The site on this bacterial DUF5615 domain-containing protein posed a mixed chemical problem. Greasy side chains lay among acids and an arginine, spread over helices and loops, so an antibody had to cover the hydrophobic parts while accommodating the charges beside them.

The target: MKLLFDHNLSPRLVERLVDLYPNSNHLYLMGLDQASDQVIWETAKLQDYLIVTKDSDFNELLILKGFPPKIIWIRLGNCTTKAIESLLRDNYEIILTFLQNNVMRIIALS

The starting antibody Fv: VH: QVQLQQSGPGLVKPSQTLSLTCAISGDSVSNSSVLWNWIRQSPSRGLEWLGRILYPVTWHNDYALSVKSRITINPDTSKNQFSLQLNSVTPEDTAVYYCARRGNTFGSPTDIWGQGTLVTVSS VL: DIQMTQSPSSLSASVGDRVTITCRASQTIDGLLAWYQQKPGKAPKLLIYAADRLQSGVPSRFSGSGSGTDFTLTISSLQPEDFATYYCQQYYGGYTFGQGTKVEIK

Backbone model:
Amino acid sequence: MKLLFDHNLSPRLVERLVDLYPNSNHLYLMGLDQASDQVIWETAKLQDYLIVTKDSDFNELLILKGFPPKIIWIRLGNCTTKAIESLLRDNYEIILTFLQNNVMRIIALS
Amino acid sequence: QVQLQQSGPGLVKPSQTLSLTCAISGDSVSNSSVLWNWIRQSPSRGLEWLGRILYPVTWHNDYALSVKSRITINPDTSKNQFSLQLNSVTPEDTAVYYCARRGNTFGSPTDIWGQGTLVTVSS
Amino acid sequence: DIQMTQSPSSLSASVGDRVTITCRASQTIDGLLAWYQQKPGKAPKLLIYAADRLQSGVPSRFSGSGSGTDFTLTISSLQPEDFATYYCQQYYGGYTFGQGTKVEIK
Repeated sequence: MKLLFDHNLSPRLVERLVDLYPNSNHLYLMGLDQASDQVIWETAKLQDYLIVTKDSDFNELLILKGFPPKIIWIRLGNCTTKAIESLLRDNYEIILTFLQNNVMRIIALS
Repeated sequence: QVQLQQSGPGLVKPSQTLSLTCAISGDSVSNSSVLWNWIRQSPSRGLEWLGRILYPVTWHNDYALSVKSRITINPDTSKNQFSLQLNSVTPEDTAVYYCARRGNTFGSPTDIWGQGTLVTVSS
Repeated sequence: DIQMTQSPSSLSASVGDRVTITCRASQTIDGLLAWYQQKPGKAPKLLIYAADRLQSGVPSRFSGSGSGTDFTLTISSLQPEDFATYYCQQYYGGYTFGQGTKVEIK
């Protein structure tokens, strides 16, 4: 599973989660920090990323275009990078099942 | 091994367009894992990023706010090159211009620079 | 824009000296900081990325440290080929460079 972290999440997550989520990336590293949500969406689609975000900005694109890509929605509010790391580690098997589901487009984690 | 070779005129008159080209060997301008940049250096401004082009799914450009109204960066896939055009130049645009390649992953940033081109803006 | 302030602007040192150069960001940049070496008439050369990661082919006497807003480049034992100008650069939000630090032979 490859994750694409939104700008509201630390780029350090790429490194901290390399054991479970190898080949993950971050918008800042990819040079997409100023890109539109549509460019980010199509990049994640073409390059087989799951989008990880803390907000609902991609919900409109999900409705209009469907998946891929699927969305992991972090619902922790104001939290540390370590809390986000733990959440993604603790929910690895649920995310794997979600990825294989042919109907579900978004999963909310809290 | 990746190499960047710059070309273009070193003297440009005020109000004209500065135009430079960066030829790529050992990589593709359409490599989705790479960002292609233009950077300039002058005594008054130091090192200044001007903009970039990348091909994540389609061509995407980002330009520095200071030059956004005057700059264009274009790919040429048939020649494996990318270009810089800076319109309406003044003597303040006198600088050494560099093209540069950067990897887009946390674990493998690559930093390869062209040889630099001094462009003087003078009448 | 995120401003990068280097200190000092220049220094004189002898071969074998330990040299430190600092760079301060106007806001936190999450460790997305690079250090470059530039010699006269040459393009900048990447030394350090991600604040503390040594680029391939760079000698181990170069090291980077820091987090948040404060970052340091260290040359543990200065060599003759290390007399150059050094720049920090953030790539957290846009790309901005420090003004440079010239390291001269004493």

Every structure and binding outcome described here was computed, not measured. Antibody residues carry HC for heavy chain or LC for light chain, numbered sequentially along each, and unprefixed residues belong to the target. Each mutant was made from the running best and compared with it.

## Mutant 1

HC L54F/V57I came with LC R53T. In CDR-H2, HC L54 had rested on G31 and HC V57 on E42, T43 and L46, while LC R53 formed a salt bridge with E15. These mutations were predicted to be highly detrimental to binding. HC F54 stayed on G31, but HC I57 lost T43 and LC T53 made no lasting contact. Losing the salt bridge may have hurt, though no mutation was isolated.

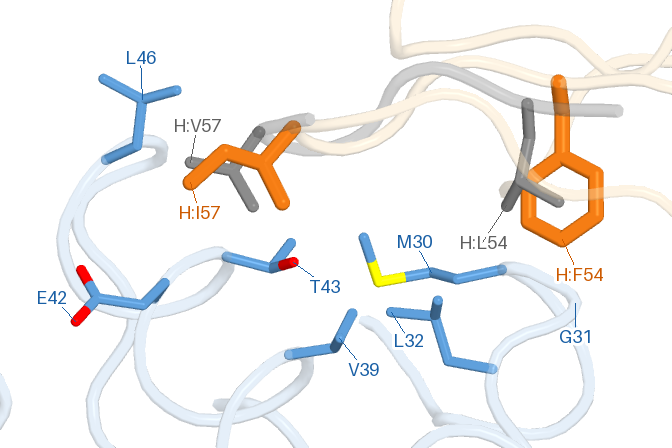
HC V57I and L54F near G31, E42, T43 and L46, with old side chains gray, new ones orange and target residues blue. In every panel, a dashed line is a polar contact in that particular model; the text counts only contacts that most of the models share.

## Mutant 2

HC P56L replaced a CDR-H2 proline that touched L32 and T43 and hydrogen-bonded to Q47 through its backbone. The predicted result was a major setback. The antibody could no longer be placed reliably on the target. Proline restricts the backbone, so it may have held this loop in a shape that fitted.

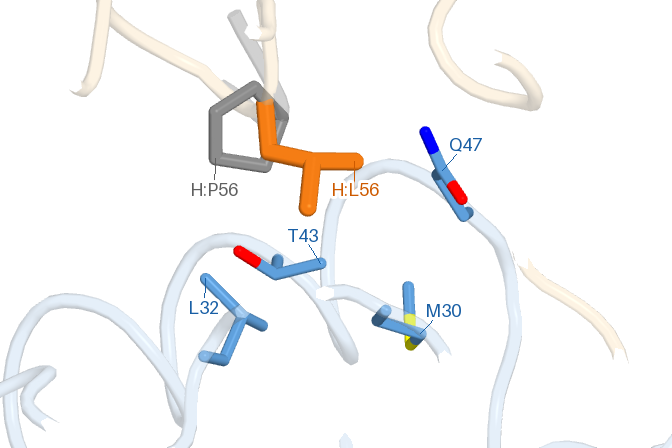
HC P56L near L32, T43 and Q47.

## Mutant 3

LC Y92K changed a CDR-L3 tyrosine that lay against Y28. The modelled interface bound better, and this became the running best. LC K92 still touched Y28, as lysine's long hydrocarbon stem allows, while LC D30 lost its hydrogen bond to S10. These contacts did not explain the gain.

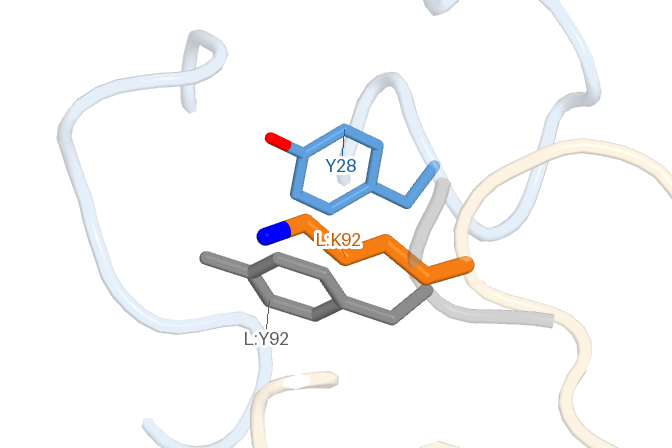
LC Y92K beside Y28.

## Mutant 4

HC H60Y/N104L came with the reversion LC K92Y. HC H60 had touched A35, HC N104 had met M30 and made a backbone hydrogen bond to N25, and LC K92 had rested on Y28. The combination was predicted to harm binding badly. HC Y60 added L32, but HC L104 lost the bond to N25. That loss and the removal of the favorable lysine could both have contributed.

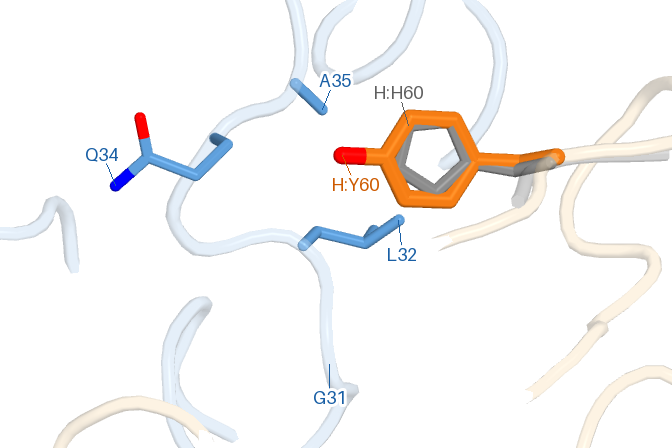
HC H60Y near L32 and A35.

## Mutant 5

HC L35Y/L54E was joined by LC G93S. The leucines had covered M30 and G31, respectively, and the glycine had grazed D33. The prediction was a severe setback, with no trustworthy binding arrangement. A bulky ring beside M30 or a charge against G31 might have been hard to accommodate, but the cause remained uncertain.

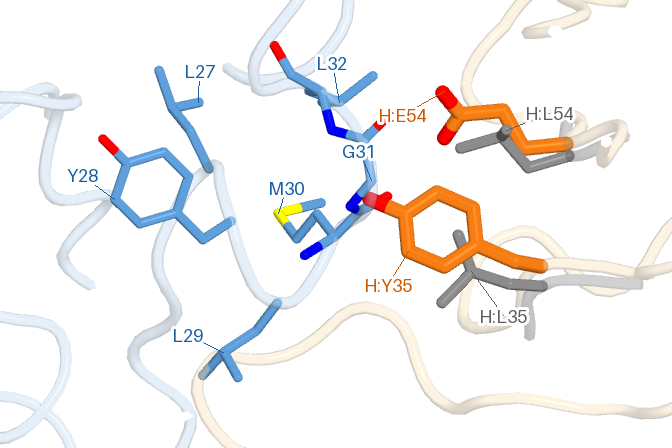
HC L35Y and L54E near M30 and G31, laid onto the earlier design's pose.

## Mutant 6

HC V57I, now alone, lengthened the valine lying on E42, T43 and L46. The interface was predicted to bind worse. Isoleucine touched the same residues, suggesting that the extra carbon added bulk against this helix without finding useful surface.

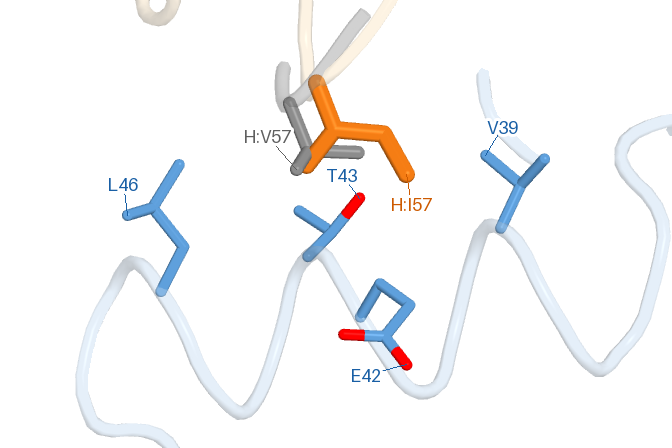
HC V57I against E42, T43 and L46.

## Mutant 7

LC R53K altered the CDR-L2 arginine that paired with E15 and sat near the similarly charged R12. It was predicted to be neutral for binding and was not kept. Lysine preserved the salt bridge without the close approach to R12, so either positive side chain seemed adequate.

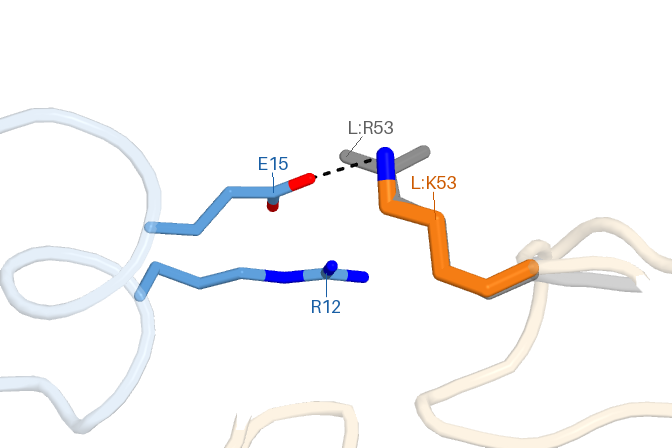
LC R53K near R12 and E15.

## Mutant 8

HC L35K/P56T came with LC A51S. HC L35 had covered M30, HC P56 had met L32, T43 and Q47, and LC A51 had brushed R12. In the prediction, this was a large setback. HC K35 kept M30 and hydrogen-bonded to the L29 backbone, but HC T56 lost the bond to Q47, and neighboring CDR-H2 contacts loosened. This fitted a structural role for proline, though burying a lysine could also have been costly.

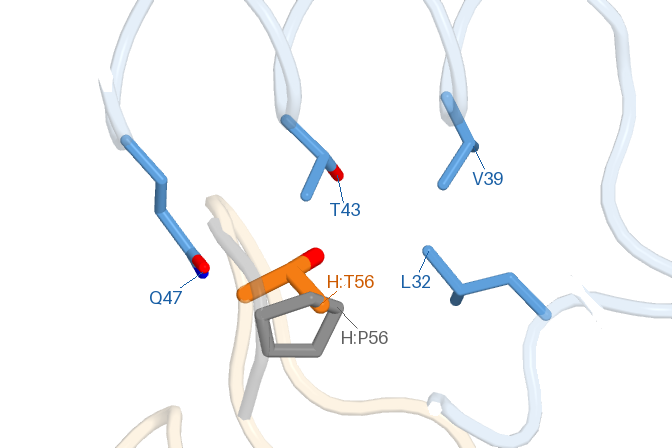
HC P56T near L32, T43 and Q47.

## Mutant 9

HC S32T added a methyl group to a CDR-H1 serine that only skimmed Q47. The modelled interface bound about as well, and the running best stood. Threonine remained just as peripheral, which probably left little to gain or lose.

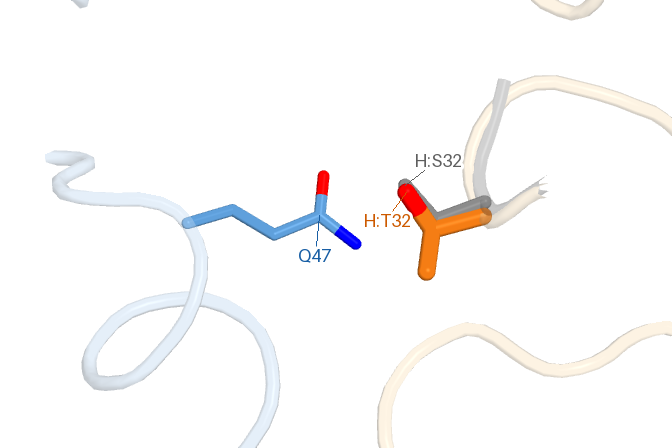
HC S32T near Q47.

## Mutant 10

HC S32T/F106Y was combined with LC K92Y. HC S32 had skimmed Q47, HC F106 in CDR-H3 had nestled among P11, V14, E15 and L29, and LC K92 had touched Y28. The set was predicted to be detrimental. HC Y106 kept its neighbors and added a hydrogen bond to R12, while LC Y92 also reached P11. Reversing the lysine mutation could account for the decline, so the new hydroxyl was not necessarily at fault.

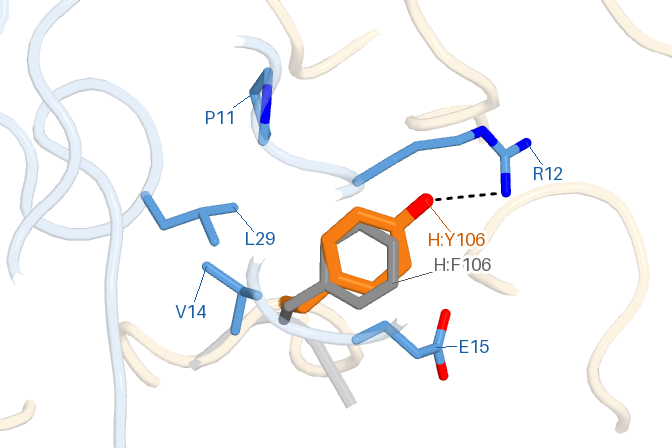
HC F106Y among P11, R12, V14, E15 and L29.

## Mutant 11

HC F106E came with LC L32I/D52E. HC F106 had occupied the patch from P11 to L29, LC L32 had spanned P11 and Y28, and LC D52 had grazed R12. This was a predicted setback. HC E106 retained only its packing on L29 and brought negative charge near E15, while LC I32 lost Y28. Repulsion and poorer hydrophobic coverage were both plausible causes.

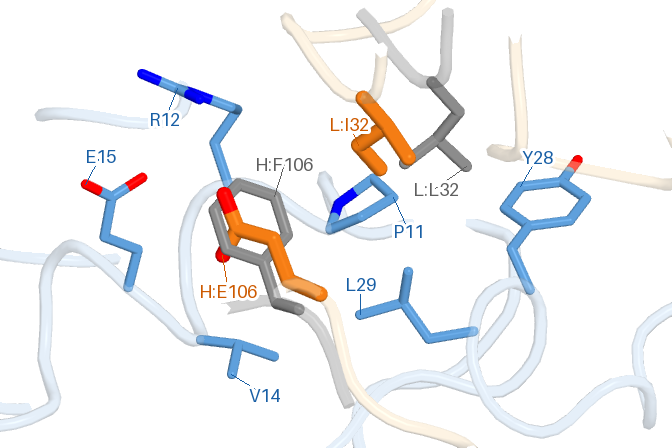
HC F106E and LC L32I near P11, E15, Y28 and L29.

## Mutant 12

LC D30V/A51G/D52E changed an aspartate resting on P11 and two residues at the fringe of R12. The computed interface bound worse. LC V30 reached Y28 as well as P11, and LC E52 formed a salt bridge with R12, while LC G51 fell out of contact and HC R52 slipped off G31. The contacts gave no clear explanation.

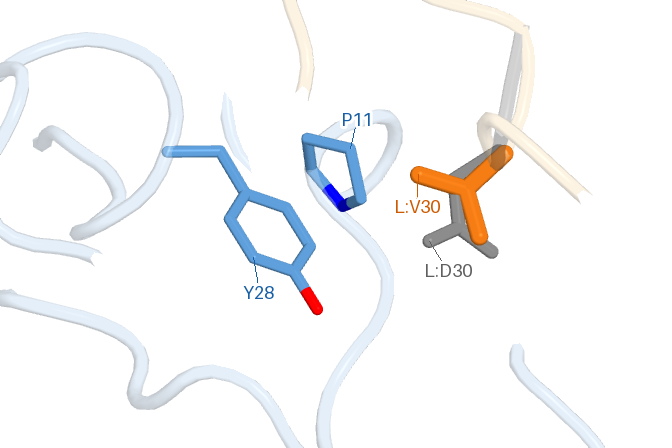
LC D30V near P11 and Y28.

## Mutant 13

LC G31I put a side chain on a CDR-L1 glycine that had scarcely reached R12. It was predicted to benefit binding and became the running best. Isoleucine settled against R12, and the hydrogen bond from LC D30 to S10 returned, although HC V57 lost T43 and HC D62 approached the like-charged D33. Arginine has a greasy stem, which isoleucine's particular shape may have complemented.

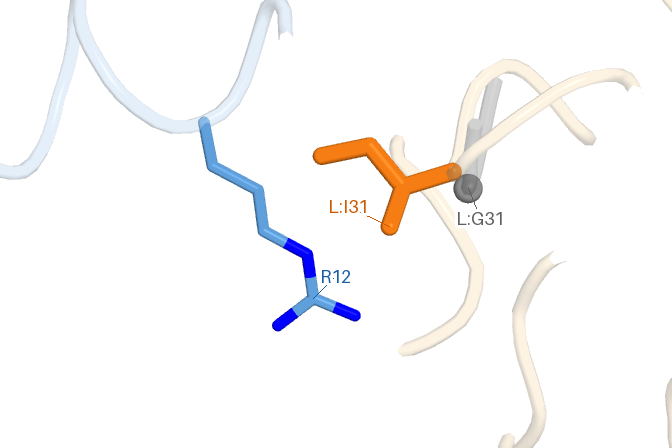
LC G31I beside R12.

## Mutant 14

HC L35H/T105L came with LC G94K. HC L35 had lain on M30 and G31, HC T105 had brushed N25 and L29, and LC G94 had grazed D33. The models indicated a major setback. HC H35 hydrogen-bonded to the M30 backbone, but neither of the other new side chains held a contact. HC R52 also lost its salt bridge to D33, perhaps a greater cost than new hydrogen bonds could repay.

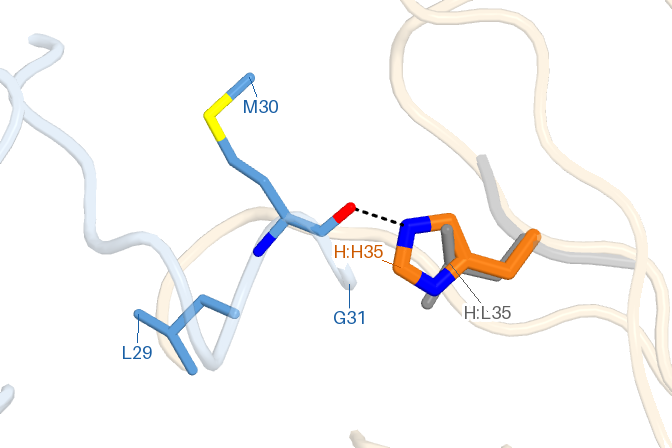
HC L35H near L29, M30 and G31.

## Mutant 15

LC I31W/L32F/K92Y placed aromatics at positions that had touched R12, P11 with Y28, and Y28, respectively. The interface was predicted to bind much worse. LC W31 stayed on R12 and LC Y92 on Y28, while LC F32 traded Y28 for L29. The rings may have crowded the site, but two favorable mutations were also undone at once.

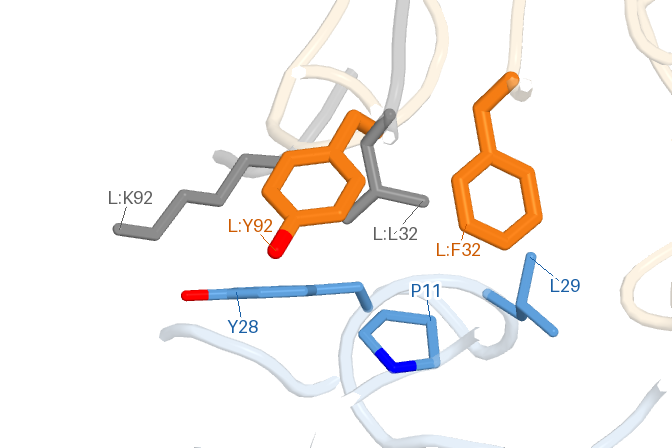
LC L32F and K92Y near P11, Y28 and L29.

## Mutant 16

LC I31L swapped the isoleucine on R12 for its isomer. This was predicted to be detrimental to binding. Leucine still touched R12, so the contacts offered little explanation. Isoleucine branches closer to the backbone, which may have suited the space or the loop better.

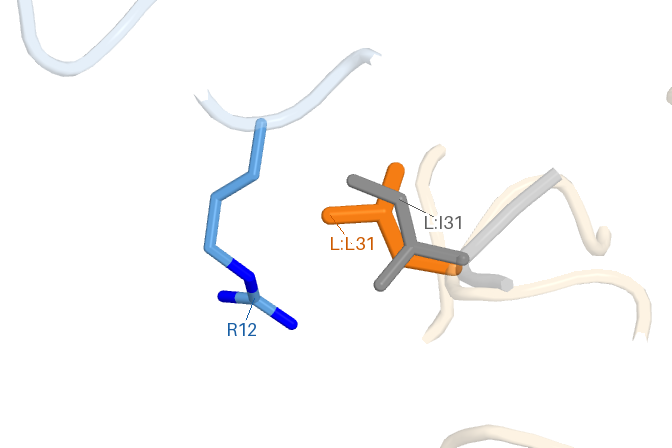
LC I31L beside R12.

## Mutant 17

HC S32T/L54F/H60M changed the serine skimming Q47, the leucine on G31 and a histidine that by then had no stable contact. The prediction was an improvement, and all three entered the running best. HC M60 reached L32 and V39, HC F54 stayed on G31, and HC T32 remained peripheral. Elsewhere, HC V57 regained T43 and LC Y91 met L29, while HC L35 and HC R52 came off G31 and HC P56 off T43. Flexible methionine plausibly suited its hydrophobic neighbors, though its contribution was not isolated.

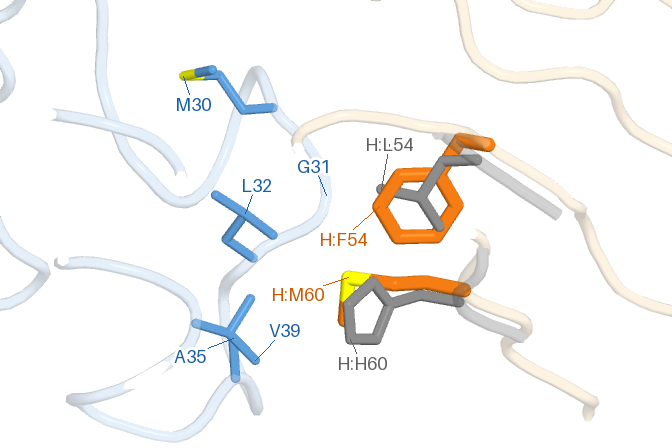
HC L54F and H60M near G31, L32 and V39.

## Mutant 18

LC I31Y replaced the isoleucine against R12 with an aromatic ring. The modelled interface bound worse. Tyrosine also touched R12, so, as with leucine, shape seemed to matter more than simply making contact.

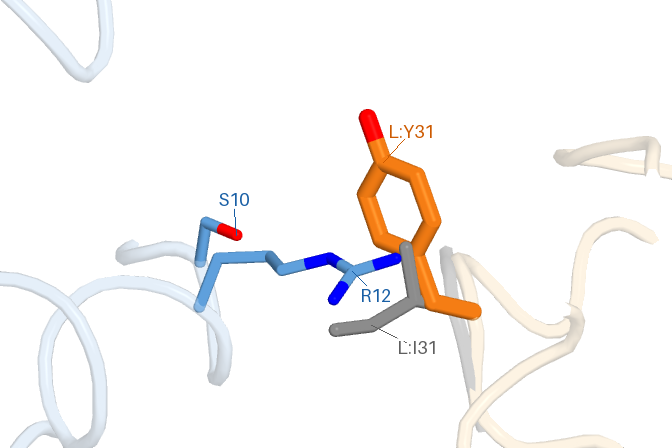
LC I31Y near S10 and R12.

## What the target wanted

The overall best was mutant 17, carrying HC S32T/L54F/H60M and LC G31I/Y92K. It had a confidently modelled interface and was predicted to bind far better than the start.

Its sequence: VH: QVQLQQSGPGLVKPSQTLSLTCAISGDSVSNTSVLWNWIRQSPSRGLEWLGRIFYPVTWMNDYALSVKSRITINPDTSKNQFSLQLNSVTPEDTAVYYCARRGNTFGSPTDIWGQGTLVTVSS VL: DIQMTQSPSSLSASVGDRVTITCRASQTIDILLAWYQQKPGKAPKLLIYAADRLQSGVPSRFSGSGSGTDFTLTISSLQPEDFATYYCQQYKGGYTFGQGTKVEIK

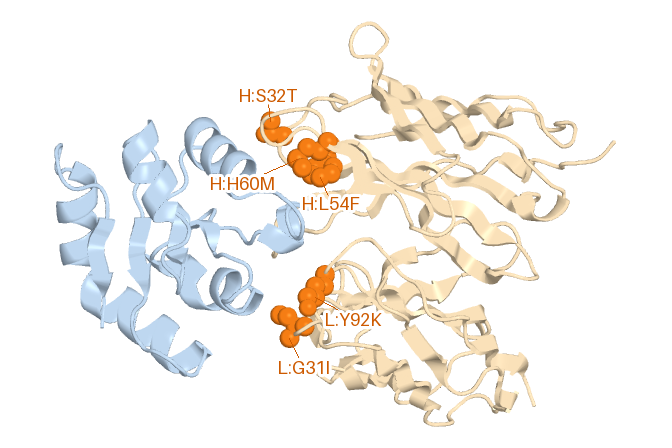
The final complex, with the target pale blue, the antibody pale orange and side chains that differ from the start as orange spheres.

The predictions favored well-fitted hydrophobic coverage: HC L35 on M30, HC F106 on V14, E15 and L29, and LC L32 on P11 and Y28. Single mutations gave the clearest preferences, for proline at HC 56, valine over isoleucine at HC 57, isoleucine at LC 31 and lysine over tyrosine at LC 92. Phenylalanine at HC 54 and methionine at HC 60 were supported only as part of a group.

Around that core, the favored designs kept HC R52 paired with D33, HC N104 hydrogen-bonded to N25, and a positive charge at LC 53 facing E15, where lysine served about as well as arginine.

The predictions argued against replacing HC P56 or putting leucine or an aromatic at LC 31. Less directly, they discouraged polar or bulky residues at HC 35 and an acid at HC 106. Several mutants gained a hydrogen bond or salt bridge and still fared worse, so new polar contacts alone were a poor guide to predicted binding.